A proline in a surface loop, flanked by a valine and a glutamate, marked the site addressed on embryo-specific protein 3 from seed plants (Spermatophyta). The starting design was a 66-residue minibinder that met this site with two helices. No binding measurements contributed to this account, and every structure and effect was predicted.

Target sequence, possibly a single domain: MKRLRILTVVAIAFTSLPVQGSSTICSYSVEIETTCAQSAATSDHVSVRFGDSEGNLIIVKHLNNPKPLYAAKGGVRRGGYGGFGRCAIDMFEASGQCMSQRVCYLYLKKVGSDDWRPGWVRVLHRQDGGRVVVPVSYMFYFRTFVPENVWYGFDYCHSKGGGFVPHVVSFNE

Starting binder sequence: NQEEEYREIIRQYARKRARRLRDYRRSRRAGDGDAARRDLREYERVDRNLKLLQDIYRLWLQHQQQ

A model of the two together, with the target as the first chain:
Amino acid sequence: MKRLRILTVVAIAFTSLPVQGSSTICSYSVEIETTCAQSAATSDHVSVRFGDSEGNLIIVKHLNNPKPLYAAKGGVRRGGYGGFGRCAIDMFEASGQCMSQRVCYLYLKKVGSDDWRPGWVRVLHRQDGGRVVVPVSYMFYFRTFVPENVWYGFDYCHSKGGGFVPHVVSFNE
Amino acid sequence: NQEEEYREIIRQYARKRARRLRDYRRSRRAGDGDAARRDLREYERVDRNLKLLQDIYRLWLQHQQQ
Repeated sequence: MKRLRILTVVAIAFTSLPVQGSSTICSYSVEIETTCAQSAATSDHVSVRFGDSEGNLIIVKHLNNPKPLYAAKGGVRRGGYGGFGRCAIDMFEASGQCMSQRVCYLYLKKVGSDDWRPGWVRVLHRQDGGRVVVPVSYMFYFRTFVPENVWYGFDYCHSKGGGFVPHVVSFNE
Repeated sequence: NQEEEYREIIRQYARKRARRLRDYRRSRRAGDGDAARRDLREYERVDRNLKLLQDIYRLWLQHQQQ
């Protein structure tokens, strides 16, 4: 007589005593280029998600406070510039878990039907109140308009070479 | 598994497209011109996004064969 057994198992309970020092918050800059291509600009909400190979992760659910690093002139009181103009480079601040390794994945999510074609994105660590800014990621080069309502980007953390090929991920809810 | 993620997202958008087409057909049969125009725009938006996802998936597949 044979017993069919599906064993799944095991919870290793550990979390004994962590002297995890205080949770440390780090500050980063996310620099995003929007290309000069026709229809590249967007006024849609954009989120970013990035992290390292050790599980450290930062999510910015709405990139809405740009510091323009390069833009066609604005002229006026264009209050309400939300970033992502054609040919623009915008910097956004992000805070959260400190990266313990180079940032090796980054995803963008755009919500809405206003097409967007980003160029490059990179992450820099802001230190000393922003006086010192050190790159902590490679450049992430996007190649197409981004699809809406999905996380779209790159993950090199444990992938090996080959080309840099974008991934899609659904992190619903 | 990244291929599974692509296929699942594409499937979700294909179902969305089918729903928007049914909505458009329903509003058109009902003679509700404003609703029909909105439903057609939503169908076209979902269709465009689905086609972009399919193109990206094909590029991803090509790189896996190297």

Binder helix 2 lay across that proline, target P147, and reached target F145, Y152 and V165. Helix 1 contacted target E148, V150 and the stretch from P166 to V168. Each trial mutated the best design so far, called the reference, which was initially the starting binder. All mutations were in the binder.

Trial 1 introduced Y13L+L52W+W60S. Binder Y13 had hydrogen-bonded to the target E148 backbone, L52 had rested on target F145 and P147, and W60 on target V165. The variant was predicted to underperform the reference. L13 made no lasting contact, W52 kept only F145, and S60 merely grazed V165. The lost hydrogen bond and thinner nonpolar packing probably outweighed a new salt bridge from binder R45 to target D115.

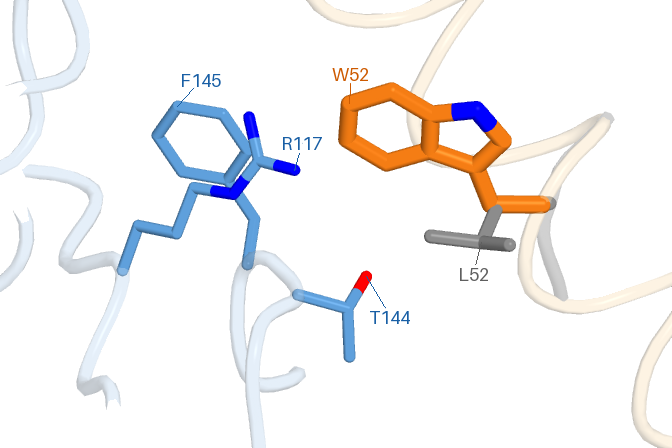
L52W near target R117, T144 and F145, with the binders overlaid, the old side chain gray, the new one orange and target residues blue. The close-ups each come from a single predicted structure, whose polar contacts are dashed; the discussion ignores those that don't recur across predictions.

Trial 2 tested E5S+I9M+L53V. Binder E5 had lightly touched target V168 through S170, while I9 had contacted target V150 and L53 target P147. Introduced together, these mutations severely compromised predicted affinity. No reliable binding arrangement emerged. Reshaping nonpolar side chains on both helices may have spoiled the fit, although no single mutation could be blamed.

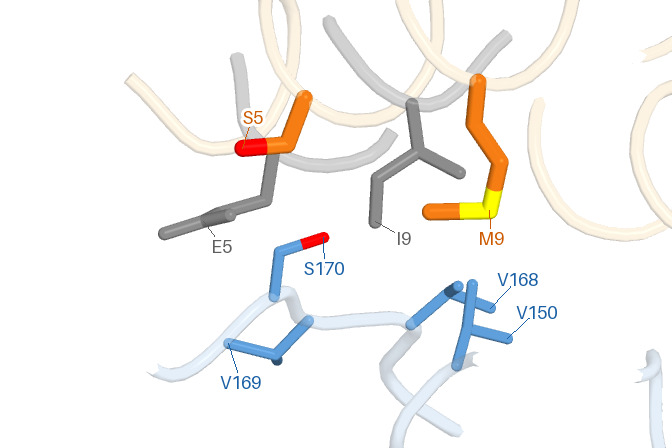
I9M and E5S beside target V150, V168, V169 and S170.

Trial 3 combined Q2D+Y6V+H63M. Binder Q2 and Y6 had gripped target P166 through V168 by packing and hydrogen bonds to the backbone, and H63 had lain against target V165. Benchmarked against the reference, the variant ranked far lower for predicted binding. It could not be placed on the target with confidence, perhaps partly because aspartate and valine side chains cannot donate those hydrogen bonds.

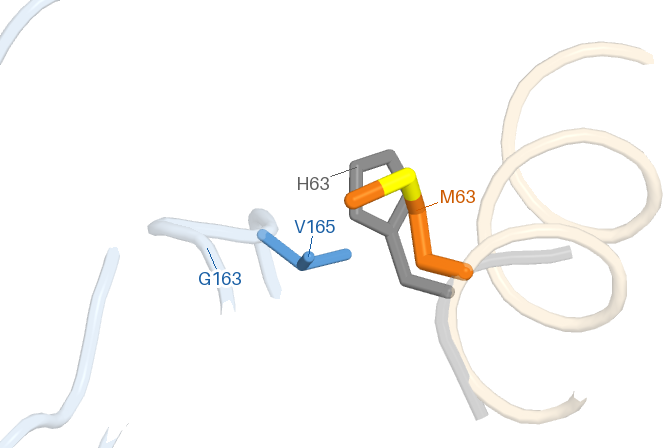
H63M near target G163 and V165, with the variant overlaid on the reference.

Trial 4 introduced E5H+Y6T+I56Y. Binder E5 and Y6 had bordered target V168, and I56 had sat against target P147 and Y152. The expected effect on affinity was strongly detrimental. The complex had no dependable geometry. A tyrosine ring may have been too large for position 56, but its effect was not isolated.

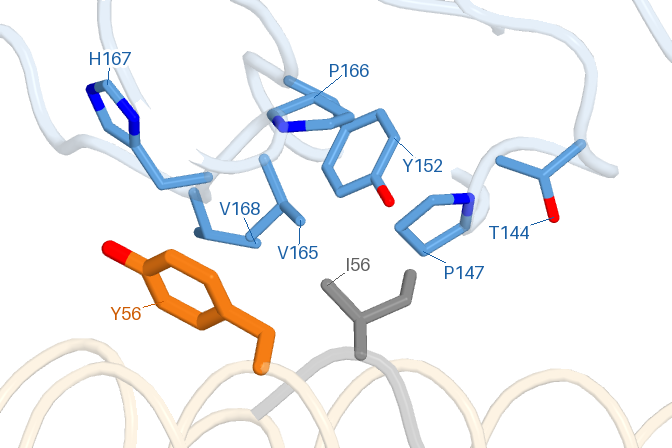
I56Y among target P147, Y152 and V165 through V168.

Trial 5 tested Y6A alone, removing a ring that had contacted target V168 and hydrogen-bonded to the target P166 backbone. The binder with Y6A was predicted to outbind the reference by a wide margin and replaced it. A6 only brushed V168, and binder W60 gained contact with target H167. Binder Q2 lost its hydrogen bond to V168, and L52 left target F145. The smaller residue may have let the helices settle differently, but the contacts did not explain so large a gain.

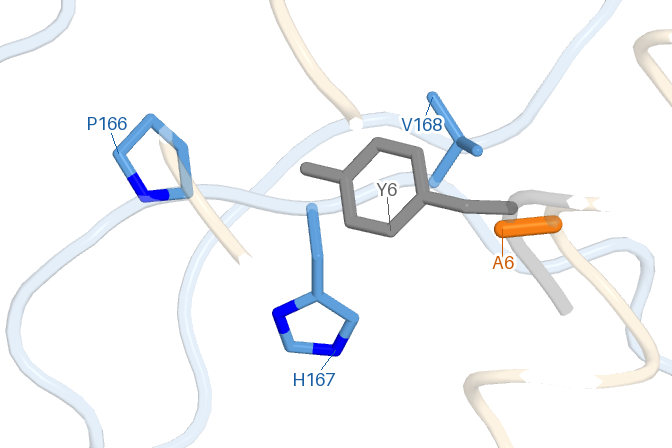
Y6A beside target P166, H167 and V168.

Trial 6 applied A6V+R45K+L52F. Binder A6 had skimmed target V168, R45 had touched target S113 and formed a salt bridge with target E148, and L52 had covered target P147. These mutations left predicted affinity badly compromised. No trustworthy pose was found. Added bulk at positions 6 and 52, or loss of arginine's broad hydrogen-bonding group, could have been responsible.

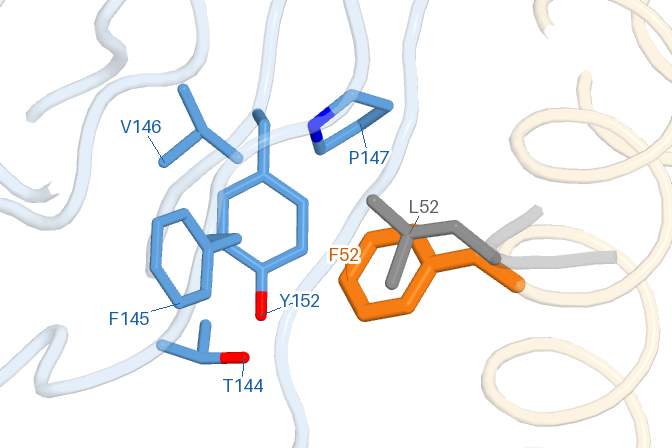
L52F near target F145, V146, P147 and Y152.

Trial 7 made the single mutation I56V, at a side chain that had contacted target P147, Y152 and H167. Against the reference, the variant ranked far lower for predicted binding. V56 retained Y152 and H167 but no longer reached P147, while binder Y13 gained packing against target E148. Valine is only one carbon smaller, which suggested that this nonpolar patch needed to be closely filled.

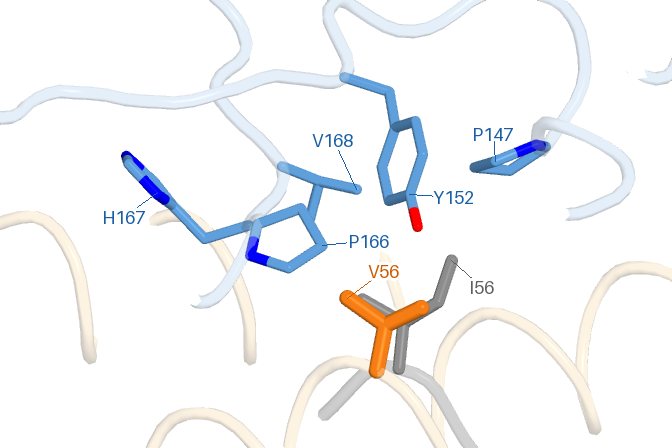
I56V among target P147, Y152 and P166 through V168.

Trial 8 introduced E3D+N49D+H63L. Binder E3 had made no persistent contact, N49 had touched target E148 and hydrogen-bonded to its backbone, and H63 had met target V165. The predicted effect on affinity was detrimental. D49 lay against target P147 without that hydrogen bond, and L63 kept V165. Binder L53 and I56 both left P147, and W60 left target H167. These losses may have outweighed new links from binder E5 to target V169 and S170 and from binder K16 to E148.

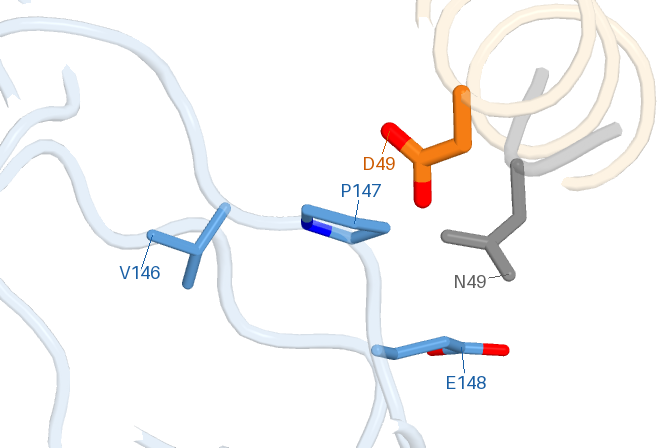
N49D beside target V146, P147 and E148.

Trial 9 tested Q2R+Y13H+E42Q. Binder Q2 had grazed target Y107 and H167, Y13 had hydrogen-bonded to the target E148 backbone, and E42 had lacked a stable partner. This binder was predicted to outbind the reference, and all three mutations were carried forward. R2 formed a salt bridge with target D155, H13 only skimmed target E148 and V150, and Q42 remained unengaged. The new charge pair was a plausible contributor, though it was not tested alone.

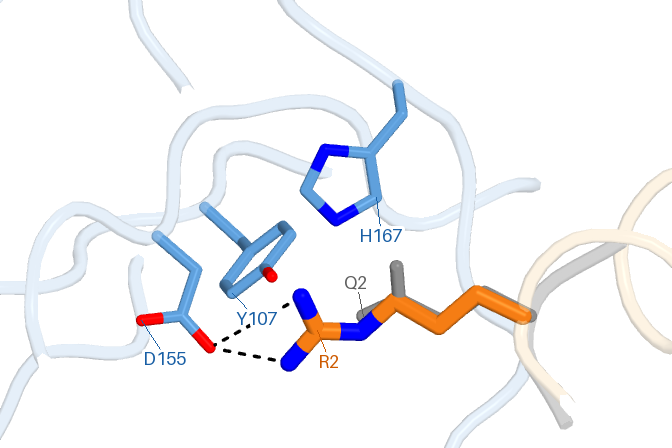
Q2R near target Y107, D155 and H167.

Trial 10 combined L52F+L53E+I56L. All three original residues had contacted target P147, and I56 had also met target Y152. Once introduced, the mutations sharply reduced computed affinity. The binder adopted a different pose, with F52 on target W120 and M139, E53 paired with target R122, and L56 on target I89. A charge within the reshaped nonpolar face probably made it a poor partner for the proline.

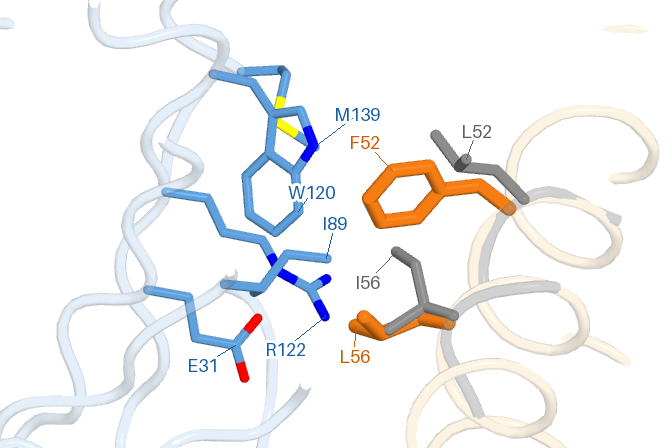
I56L and L52F with target I89, W120, R122 and M139, with the binders overlaid.

Trial 11 introduced R2K+L53A+W60Y. Binder R2 had paired with target D155, L53 had contacted target P147, and W60 target H167. Compared with the reference, the variant ranked far lower for modelled binding. Its position on the target was unresolved. Lysine preserved the charge, so reduced nonpolar surface at positions 53 and 60 was a reasonable but unproven cause.

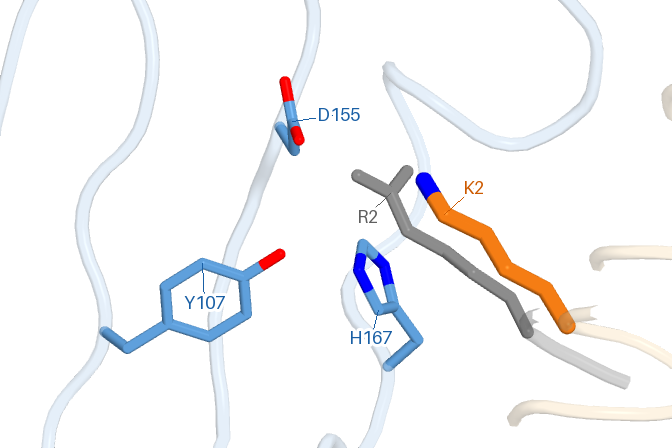
R2K near target Y107, D155 and H167.

Trial 12 applied A6Y+N49D+H63L. Binder A6 had lightly touched target V168, N49 had contacted target E148 and bonded to its backbone, and H63 had rested on target V165. The expected effect on affinity was beneficial, and the variant became the reference. D49 kept the backbone bond and met target P147, whereas Y6 and L63 made only glancing contacts. Binder R2 exchanged target D155 for the V168 backbone, I9 gained target V150, and K16 formed a salt bridge with E148. N49D+H63L had accompanied a loss in trial 8, and removing Y6 had helped in trial 5, so these residues' effects apparently depended on the surrounding sequence.

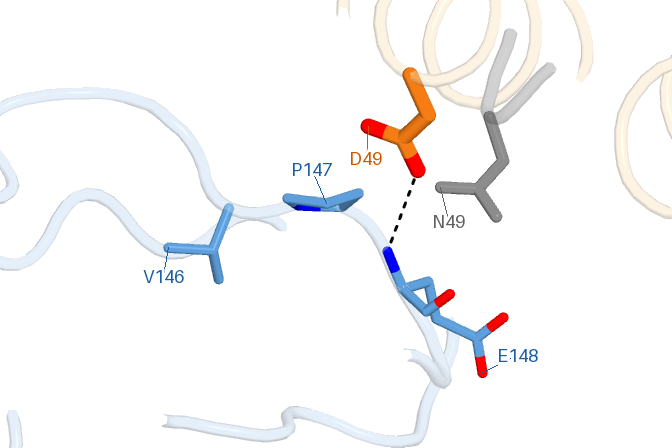
N49D with target V146, P147 and E148.

Trial 13 tested E5D+R41K+I56M. Binder E5 had contacted target V169 and hydrogen-bonded to the side chain and backbone of target S170. R41 had paired with target D115, and I56 had touched target Y152, P166 and V168. The variant was predicted to underperform the reference. M56 kept its partners and added target H167, but D5 lost V169 and the bond to the serine side chain, and K41 lost the salt bridge. The shorter reach of both charged residues may have been responsible.

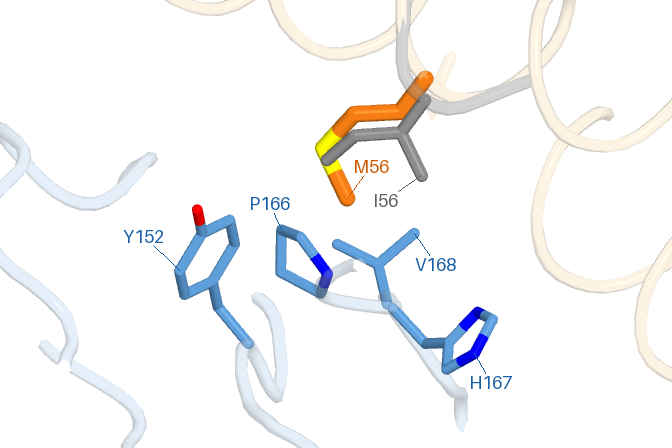
I56M among target Y152, P166, H167 and V168.

Trial 14 examined R48Y alone. The arginine had formed a salt bridge with target D115 and leaned on target F145. Introducing tyrosine greatly compromised predicted affinity. Y48 preserved the F145 contact but could not pair with D115, which pointed to the positive charge as the important feature here.

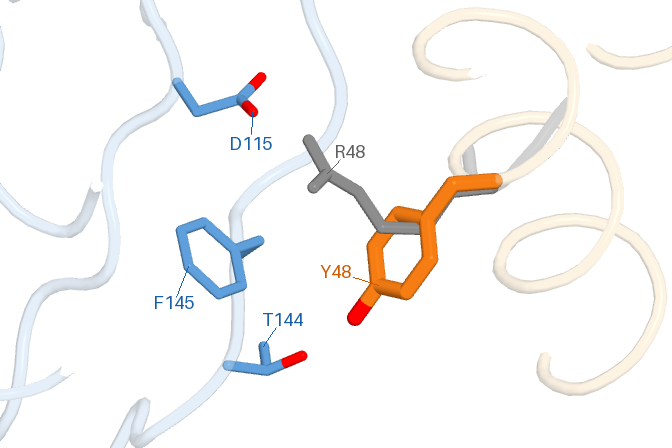
R48Y beside target D115, T144 and F145.

Trial 15 combined Q42Y+R48M+I56H. Binder Q42 had hydrogen-bonded to the target S113 backbone, R48 had engaged target D115 and F145, and I56 had contacted target Y152, P166 and V168. The variant ranked far below the reference for predicted binding. No convincing complex was obtained. Removing the charge at position 48 and placing a polar ring at position 56 were both likely liabilities.

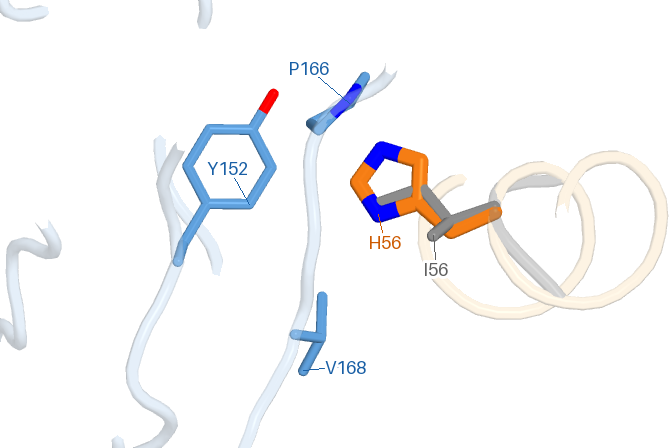
I56H near target Y152, P166 and V168, with the variant overlaid on the reference.

Trial 16 introduced D49P, replacing a residue that had touched target P147 and hydrogen-bonded to the target E148 backbone. The computed effect on affinity was severely detrimental. The binder could not be reliably positioned. Proline lacks both the carboxylate and a backbone amide hydrogen, so it probably removed the bond and distorted helix 2.

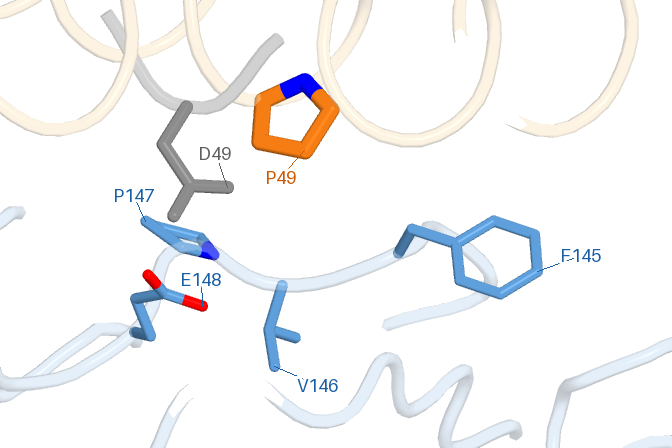
D49P beside target F145 through E148.

Trial 17 tested R2K+L53F+L63F. Binder R2 had bonded to the target V168 backbone, L53 had contacted target P147 and V168, and L63 had brushed target G162 and V165. This binder was predicted to fall far short of the reference. Both phenylalanines gained packing, with F53 reaching target V150, but K2 lost the hydrogen bond. Binder I9 and I56 also left V168, and E5 left target V169, suggesting that the larger rings displaced their neighbors from that strand.

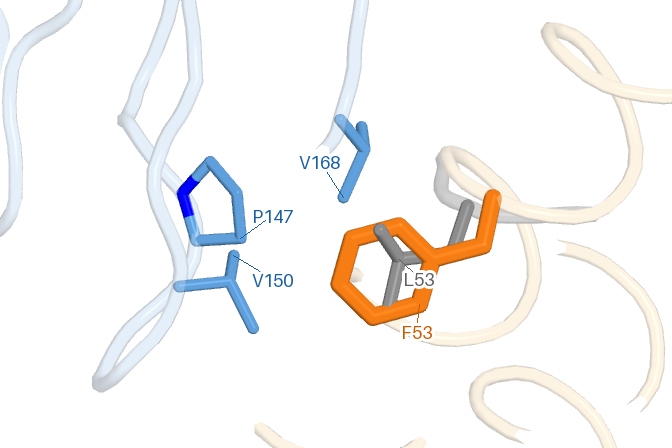
L53F among target P147, V150 and V168.

The best design overall came from trial 12 and ranked far above the start for predicted binding, with a confidently modelled interface. It carried Q2R+Y13H+E42Q+N49D+H63L, position 6 having returned to tyrosine.

Final binder sequence: NREEEYREIIRQHARKRARRLRDYRRSRRAGDGDAARRDLRQYERVDRDLKLLQDIYRLWLQLQQQ

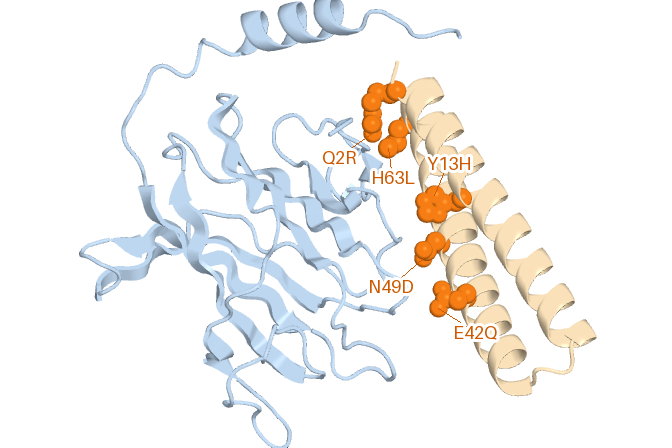
The final complex, with the target pale blue, the binder pale orange and side chains that differ from the start as orange spheres.

Overall, the predictions favored an aliphatic binder core of I9, L52, L53 and I56 over target P147, V150, Y152, P166 and V168. Beside it, they favored binder arginines at 41, 45 and 48 facing target D115. Single mutations gave the clearest support to isoleucine at 56 and arginine at 48. The preferred rim was polar: a helix-compatible hydrogen-bond acceptor at 49 and a lysine at 16 for target E148, with binder R2, E5 and Q42 bonding to the backbones of target V168, S170 and S113, respectively. Preferences at positions 6 and 63 appeared to depend on context. The predictions disfavored shortening I56, removing the charge at 48 and placing proline at 49. On the less direct evidence of combined mutations, they also disfavored aromatic, charged or undersized replacements in the core around the target's proline.